Substitutions in a minibinder against a dynein light chain

The target is a dynein light chain from Sarcocystidae: MSLAKPVVRQADMDPAEVDFFINEATQALEICSTEQAVATYLKQQIQKRAEGAGGSTAWHVIVGRNFASNLTHETDHYLYFYIGQTGFLVWRTP

The starting design is a 76-residue minibinder: EEPEVEVEEEGDGIYVVTIYLPNNPDDPVVIVIDSPNYTIRFKVEDGRVIIYIFKTKDADEDEDDYPEDKQEIVLQ

Folding the sequences together gives this model.
Amino acid sequence: MSLAKPVVRQADMDPAEVDFFINEATQALEICSTEQAVATYLKQQIQKRAEGAGGSTAWHVIVGRNFASNLTHETDHYLYFYIGQTGFLVWRTP
Amino acid sequence: EEPEVEVEEEGDGIYVVTIYLPNNPDDPVVIVIDSPNYTIRFKVEDGRVIIYIFKTKDADEDEDDYPEDKQEIVLQ
Repeated sequence: MSLAKPVVRQADMDPAEVDFFINEATQALEICSTEQAVATYLKQQIQKRAEGAGGSTAWHVIVGRNFASNLTHETDHYLYFYIGQTGFLVWRTP
Repeated sequence: EEPEVEVEEEGDGIYVVTIYLPNNPDDPVVIVIDSPNYTIRFKVEDGRVIIYIFKTKDADEDEDDYPEDKQEIVLQ
């Protein structure tokens, strides 16, 4: 209850996946003390989910407080959101 | 003013790239990518940092070409 409400800026992704990534990002912020640890944790959780689903995917993560995303090409499965002042960008490439 | 970039190899083709912006060094931007499949480049324009992420194999052609599926991220 102490974390800020998530705010989705842009999503090209199934709502269930959006909920998954937001929940994992929330947990990462509760557990980790650095942006590097947050990003690594989230990447690991995303990778585990992707392997369980049987898809071949390369997932990429950006975590930071002072960036903006303006993609010039849509990719498969893209999510950009904030929790508090921390921004998260997650996307997949085939 | 140029950003400071740190690259840390985690093994198994995963790289953690940390970018420290000169106006906000306590809040770096962290990028985790699946290398060697991707190349990260950045440039500074008008006080903004623009990051390009694209497949390394597409960049191994005869010239420095940016593939159409590149990602463009603007740091402020």

The binder pairs two of its strands with the target's backbone. Binder V30 and V32 hydrogen-bond to target V63 and V61, resting their side chains on a target helix bearing E35, Q36, A39 and K43. Binder V74 and the nearby tail residue Q76 bond to target A68 and N66, while binder I31 and I73 lie against target I62. All structures and binding effects here are computed, with none measured. Each trial modifies the running best, initially the starting design.

Could you say whether L21R with Q71V is a favourable change for binding the target? Yes, it is predicted to be favourable, and both substitutions are kept. Binder L21 only grazes target N66, whereas arginine hydrogen-bonds to the backbone of target R65 and N66. Binder V71 sits against target L71 and W91 as the glutamine does, but its nonpolar side chain may suit them better. Either substitution could supply the gain.

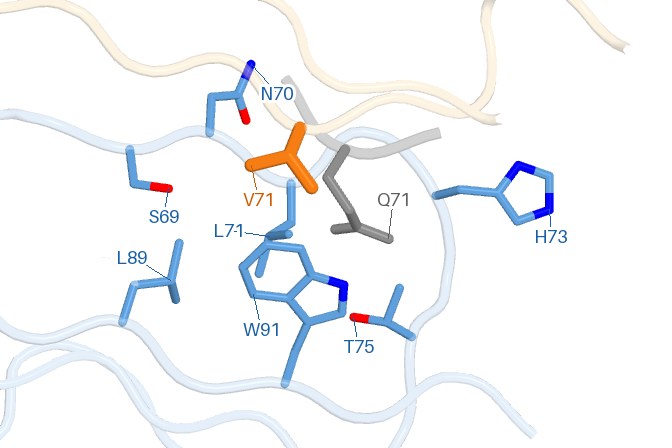
Q71V near target L71 and W91, with the old side chain gray, the new one orange and target residues blue. In every panel, a dashed line is a polar contact in that particular model; the description keeps to bonds found in a majority of the models.

Does the V30R, E72Y variant hold on to the target more tightly? Seemingly not; its modelled grip loosens, and it is dropped. Binder R30 forms a salt bridge with target E35 but gives up valine's contact with target A39. Binder Y72 leans on target T72, losing the backbone hydrogen bond to target N70. The new contacts may not repay the loss of close fit and strand pairing.

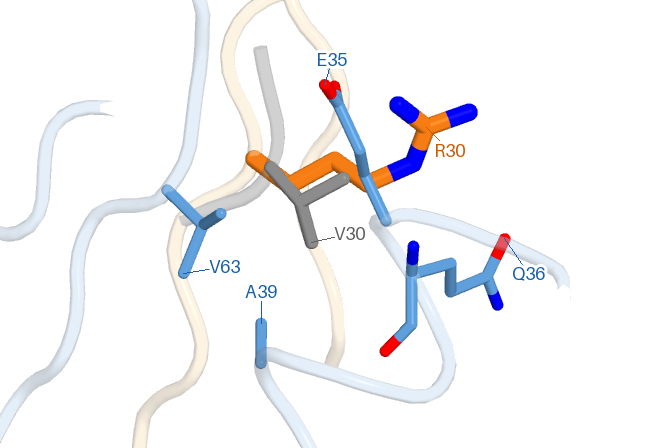
V30R beside target E35, Q36, A39 and V63.

Does I31V with D69Y do anything to binding at all? Yes, it strengthens predicted binding, and both join the running best. Binder V31, though smaller, still meets target I62. Binder D69 only brushes target T72 and H73, while tyrosine settles against target T93. The ring's broader surface plausibly helps, though this trial cannot separate the two substitutions.

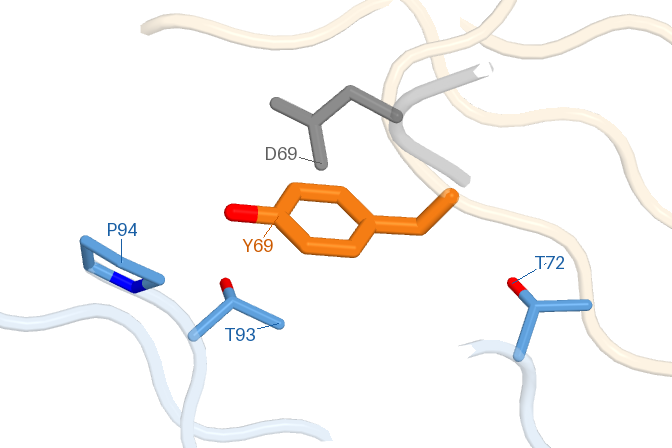
D69Y near target T72, T93 and P94, with the old binder overlaid on the new pose.

How would you characterise the effect of E1G with E68K? Neutral: computed binding is essentially unaltered, and neither is kept. Binder position 1 has no lasting target contact either way, and lysine at binder position 68 loses only a faint touch on target H73.

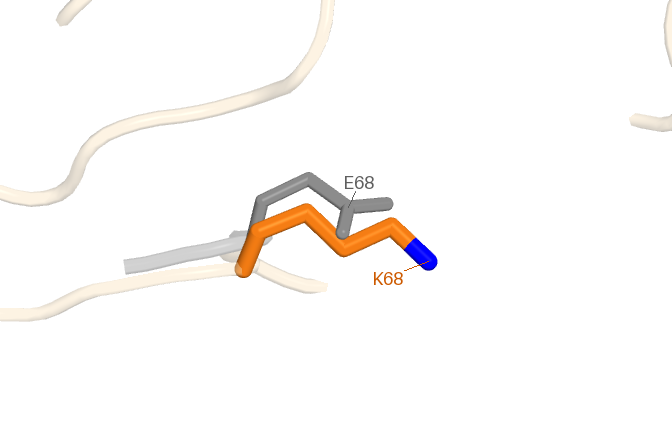
E68K, with no target residue near enough to draw.

Does the K55V, V74I variant show enhanced affinity over the running best? No, its predicted affinity is comparable, so the running best stands. Binder V55 loses a marginal contact with target P94. Binder I74 keeps the backbone bond to target A68 and adds packing there, but neighbouring binder I73 leaves target I62, possibly an even trade.

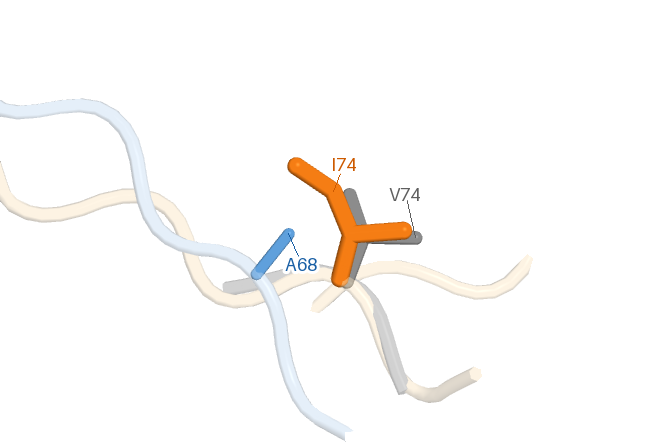
V74I beside target A68.

Is Y69N with I73M a favourable change? It is predicted to be neither favourable nor harmful, and is not adopted. Binder N69 exchanges the ring's contact with target T93 for a hydrogen bond to the backbone of target T72, which may compensate. Binder M73, hydrophobic like isoleucine, still meets target I62 and also reaches target S69.

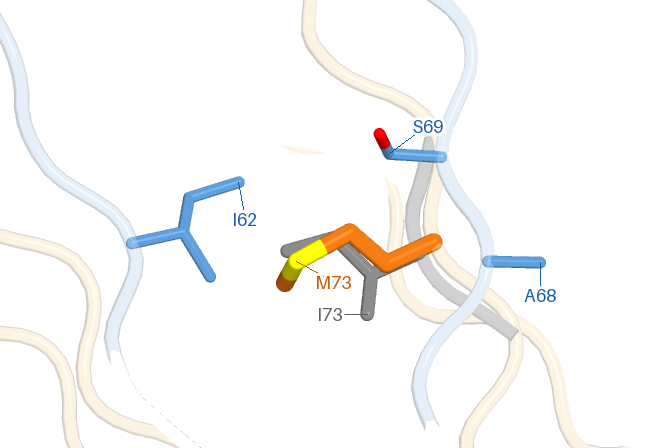
I73M near target I62, A68 and S69.

Does the R21K, I73V variant hold the target more tightly? Seemingly not; its modelled grip stays similar, and the running best remains. Binder K21 retains the hydrogen bond to the backbone of target R65, though not to target N66. The shorter binder V73 only skims target I62. Both preserve their chemical character, which may be why they are tolerated.

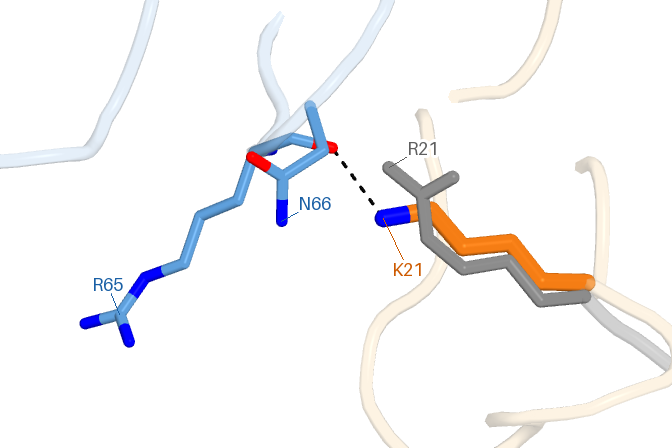
R21K beside target R65 and N66.

Does V29S with E72N affect binding at all? Yes, it greatly weakens predicted binding and is discarded. Binder V29 rests on target F67, a contact that the small, polar serine loses. Binder N72 keeps its backbone bond to target N70 and adds another hydrogen bond there. Binder I33 and D34 also lose contacts with target W91 and H60, respectively, suggesting a loosened strand, although neither substitution can be blamed alone.

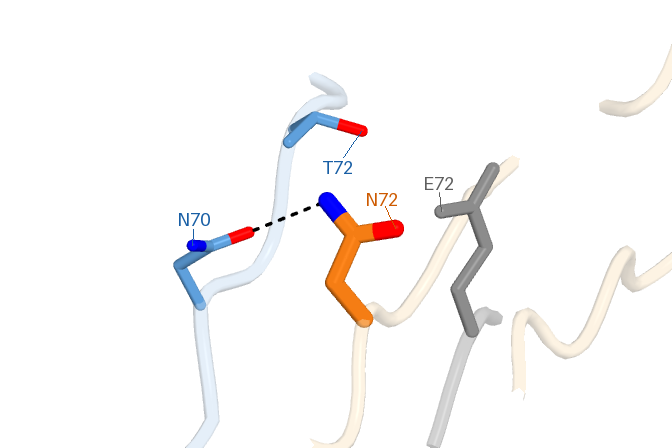
E72N near target N70 and T72.

How would you characterise the combined effect of E1G, I14L and T56P? Favourable: computed binding improves, and all three carry forward. None of these binder positions has a persistent target contact before or after, so the contacts do not explain the gain.

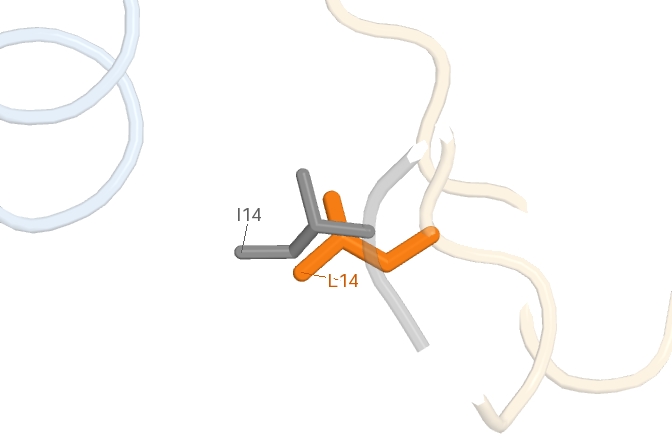
I14L, with no target residue close enough to show.

Does the R21G, K70Y variant show enhanced affinity over the running best? No, predicted affinity is diminished, and it is set aside. Binder Y70 turns lysine's glancing contacts into packing and hydrogen bonds with target N70 and T72. Binder G21, however, has no side chain to reach the backbone of target R65. That loss, or glycine's flexibility, may outweigh the additions.

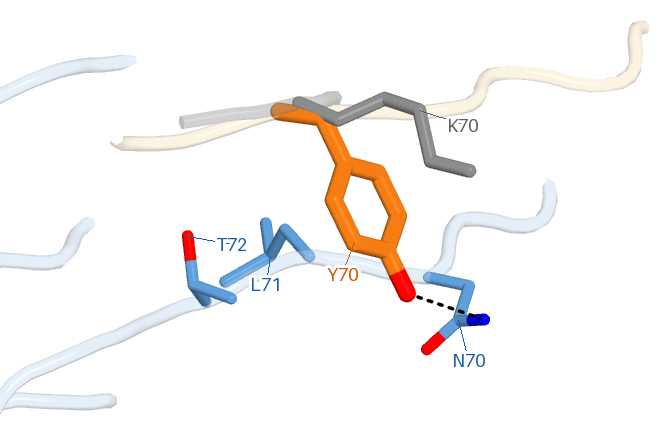
K70Y beside target N70, L71 and T72.

Could you say whether Y20H, E72Y and I73E together favour binding? No, they are predicted to be strongly unfavourable, and none is kept. Binder H20 loses a slight touch on target Q36, and binder Y72 lies against target N70 without the former backbone bond. Binder E73 brings a charge near target F67, probably a poor match for that nonpolar ring. Backbone bonds to target A68 and N66 also vanish, as though the strand were peeling away.

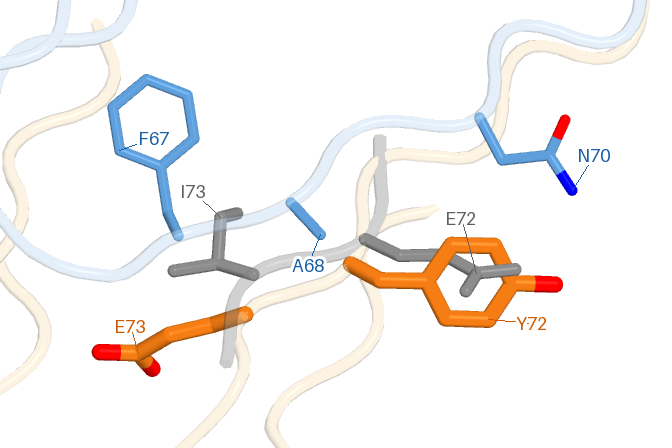
E72Y and I73E near target F67, A68 and N70, with the old binder overlaid on the new pose.

Does the Y69A, K70R, E72F variant hold on more tightly? Seemingly not; its modelled grip loosens greatly, and it is dropped. Binder A69 loses tyrosine's packing against target T93 and P94. Binder R70 remains as peripheral as the lysine, and binder F72 keeps the backbone bond to target N70. Removing the tyrosine is a plausible cause, though binder I33 also parts from target W91.

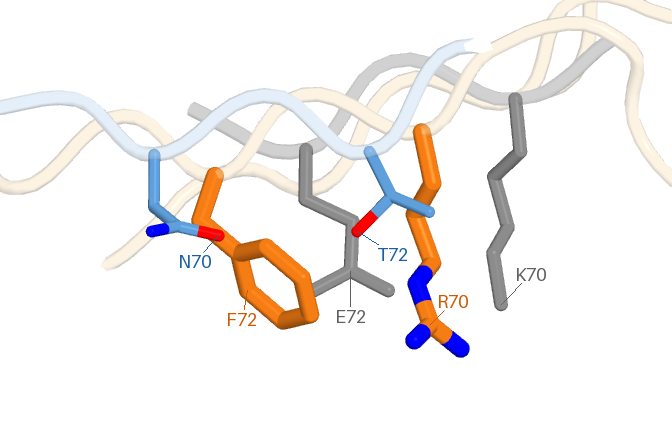
E72F and K70R near target N70 and T72.

Does K70Y with I73T do anything to binding? Yes, it sharply weakens predicted binding, so the running best stands. Here binder Y70 only grazes target N70, and binder T73 retains just a faint touch on target F67. Binder Y69 and Q76 lose packing on target P94 and F67, respectively. Since similarly sized valine is tolerated at binder position 73, threonine's polarity may be at fault, but the tyrosine could contribute.

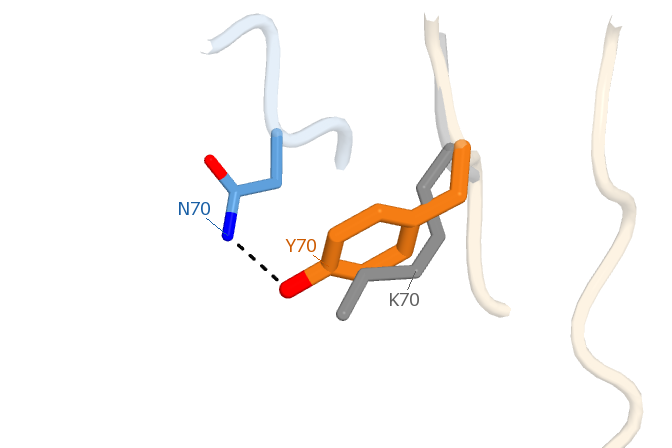
K70Y near target N70, with the old binder overlaid on the new pose.

How would you characterise the effect of P56K, D64E and Y69S? Unfavourable: computed binding suffers, and none carries forward. Binder positions 56 and 64 stay clear of the target. Binder S69 only brushes target T72 and T93, so it is probably too short to replace tyrosine's contact with target T93 and P94.

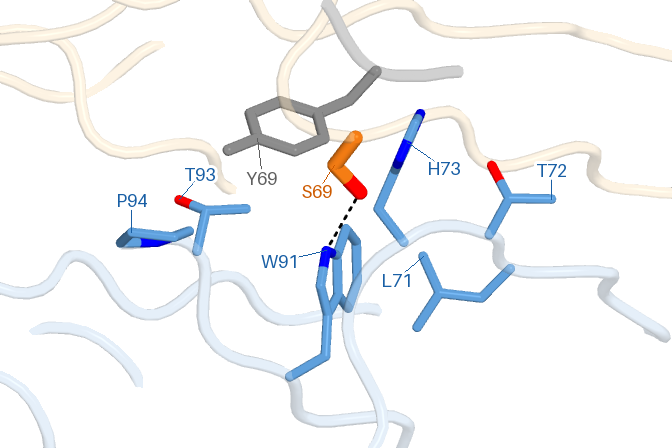
Y69S near target T72, T93 and P94.

Does the E45V, E68K, Y69H variant show enhanced affinity? No, expected affinity is comparable, and the running best is unchanged. Binder positions 45 and 68 make no lasting target contact in either form. Binder H69 loses target P94 but still lies on target T93, suggesting that a smaller ring can do much the same job.

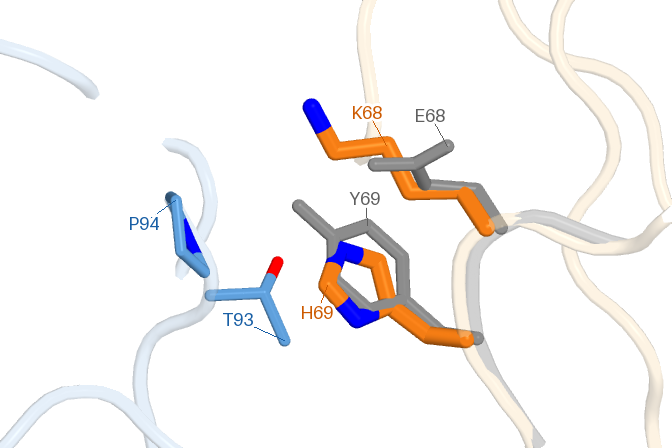
Y69H and E68K, shown with target T93 and P94.

Are Y20R, R21Q and Y69T together a favourable change? No, the prediction is unfavourable, and they are discarded. Binder R20 skims target Q36 just as tyrosine does. Binder Q21 loses the hydrogen bond to target R65, and binder T69 gives up packing on target T93 and P94. Either loss could account for the decline.

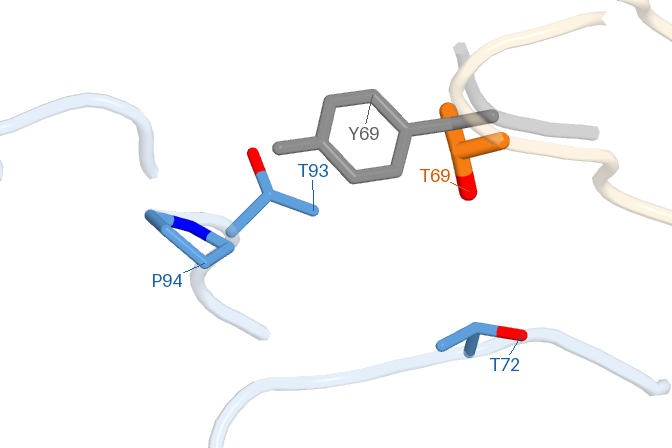
Y69T near target T72, T93 and P94.

Do F42V, E61K and P67A do anything to binding at all? Yes, they strengthen predicted binding and are kept. None of these binder positions steadily touches the target before or after. Elsewhere, binder Y69 trades contact with target P94 for a hydrogen bond to target T93, and binder Q76 settles against target A68. An indirect adjustment is possible, but the contacts do not reveal its cause.

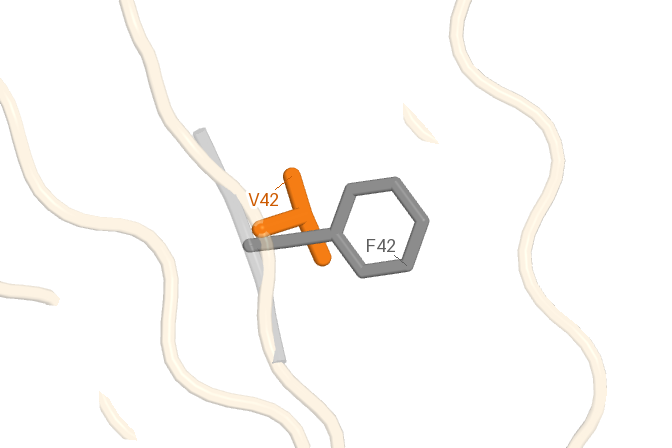
F42V, with no target residue near enough to draw.

The overall best design carries E1G, I14L, L21R, I31V, F42V, T56P, E61K, P67A, D69Y and Q71V. It is predicted to bind far better than the start, with a confidently modelled interface.

Its sequence is: GEPEVEVEEEGDGLYVVTIYRPNNPDDPVVVVIDSPNYTIRVKVEDGRVIIYIFKPKDADKDEDDYAEYKVEIVLQ

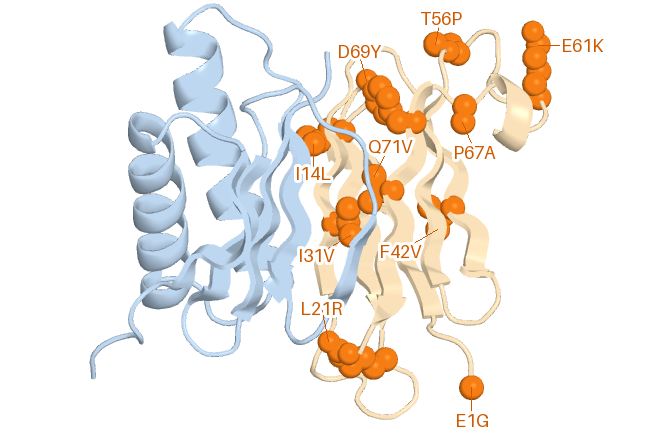
The whole final complex, with the target pale blue, the binder pale orange and side chains that differ from the start as orange spheres.

The predictions favour a binder that preserves both stretches of backbone pairing: binder positions 30, 32 and 34 with target V63, V61 and H60, and binder positions 72, 74 and 76 with target N70, A68 and N66. Valine or isoleucine at binder positions 29 to 33 covers the target helix and target I62, F67 and W91. Binder V71 adds nonpolar contact with target L71 and W91, and binder D34 forms a salt bridge with target K43.

They also favour arginine or lysine at binder position 21, reaching the backbone of target R65, and a hydrophobic isoleucine, methionine or valine at binder position 73. Binder position 69 suits tyrosine or histidine against target T93, or asparagine bonding to target T72.

Because the substitutions come in groups, the cautions are inferences. In the binder, the predictions discourage glycine or glutamine at 21, serine at 29, arginine at 30, alanine, serine or threonine at 69, and polar or charged side chains at 73. Every variant replacing binder K70 or E72 also fares worse, even when it gains contacts, so the predictions favour leaving those two in place.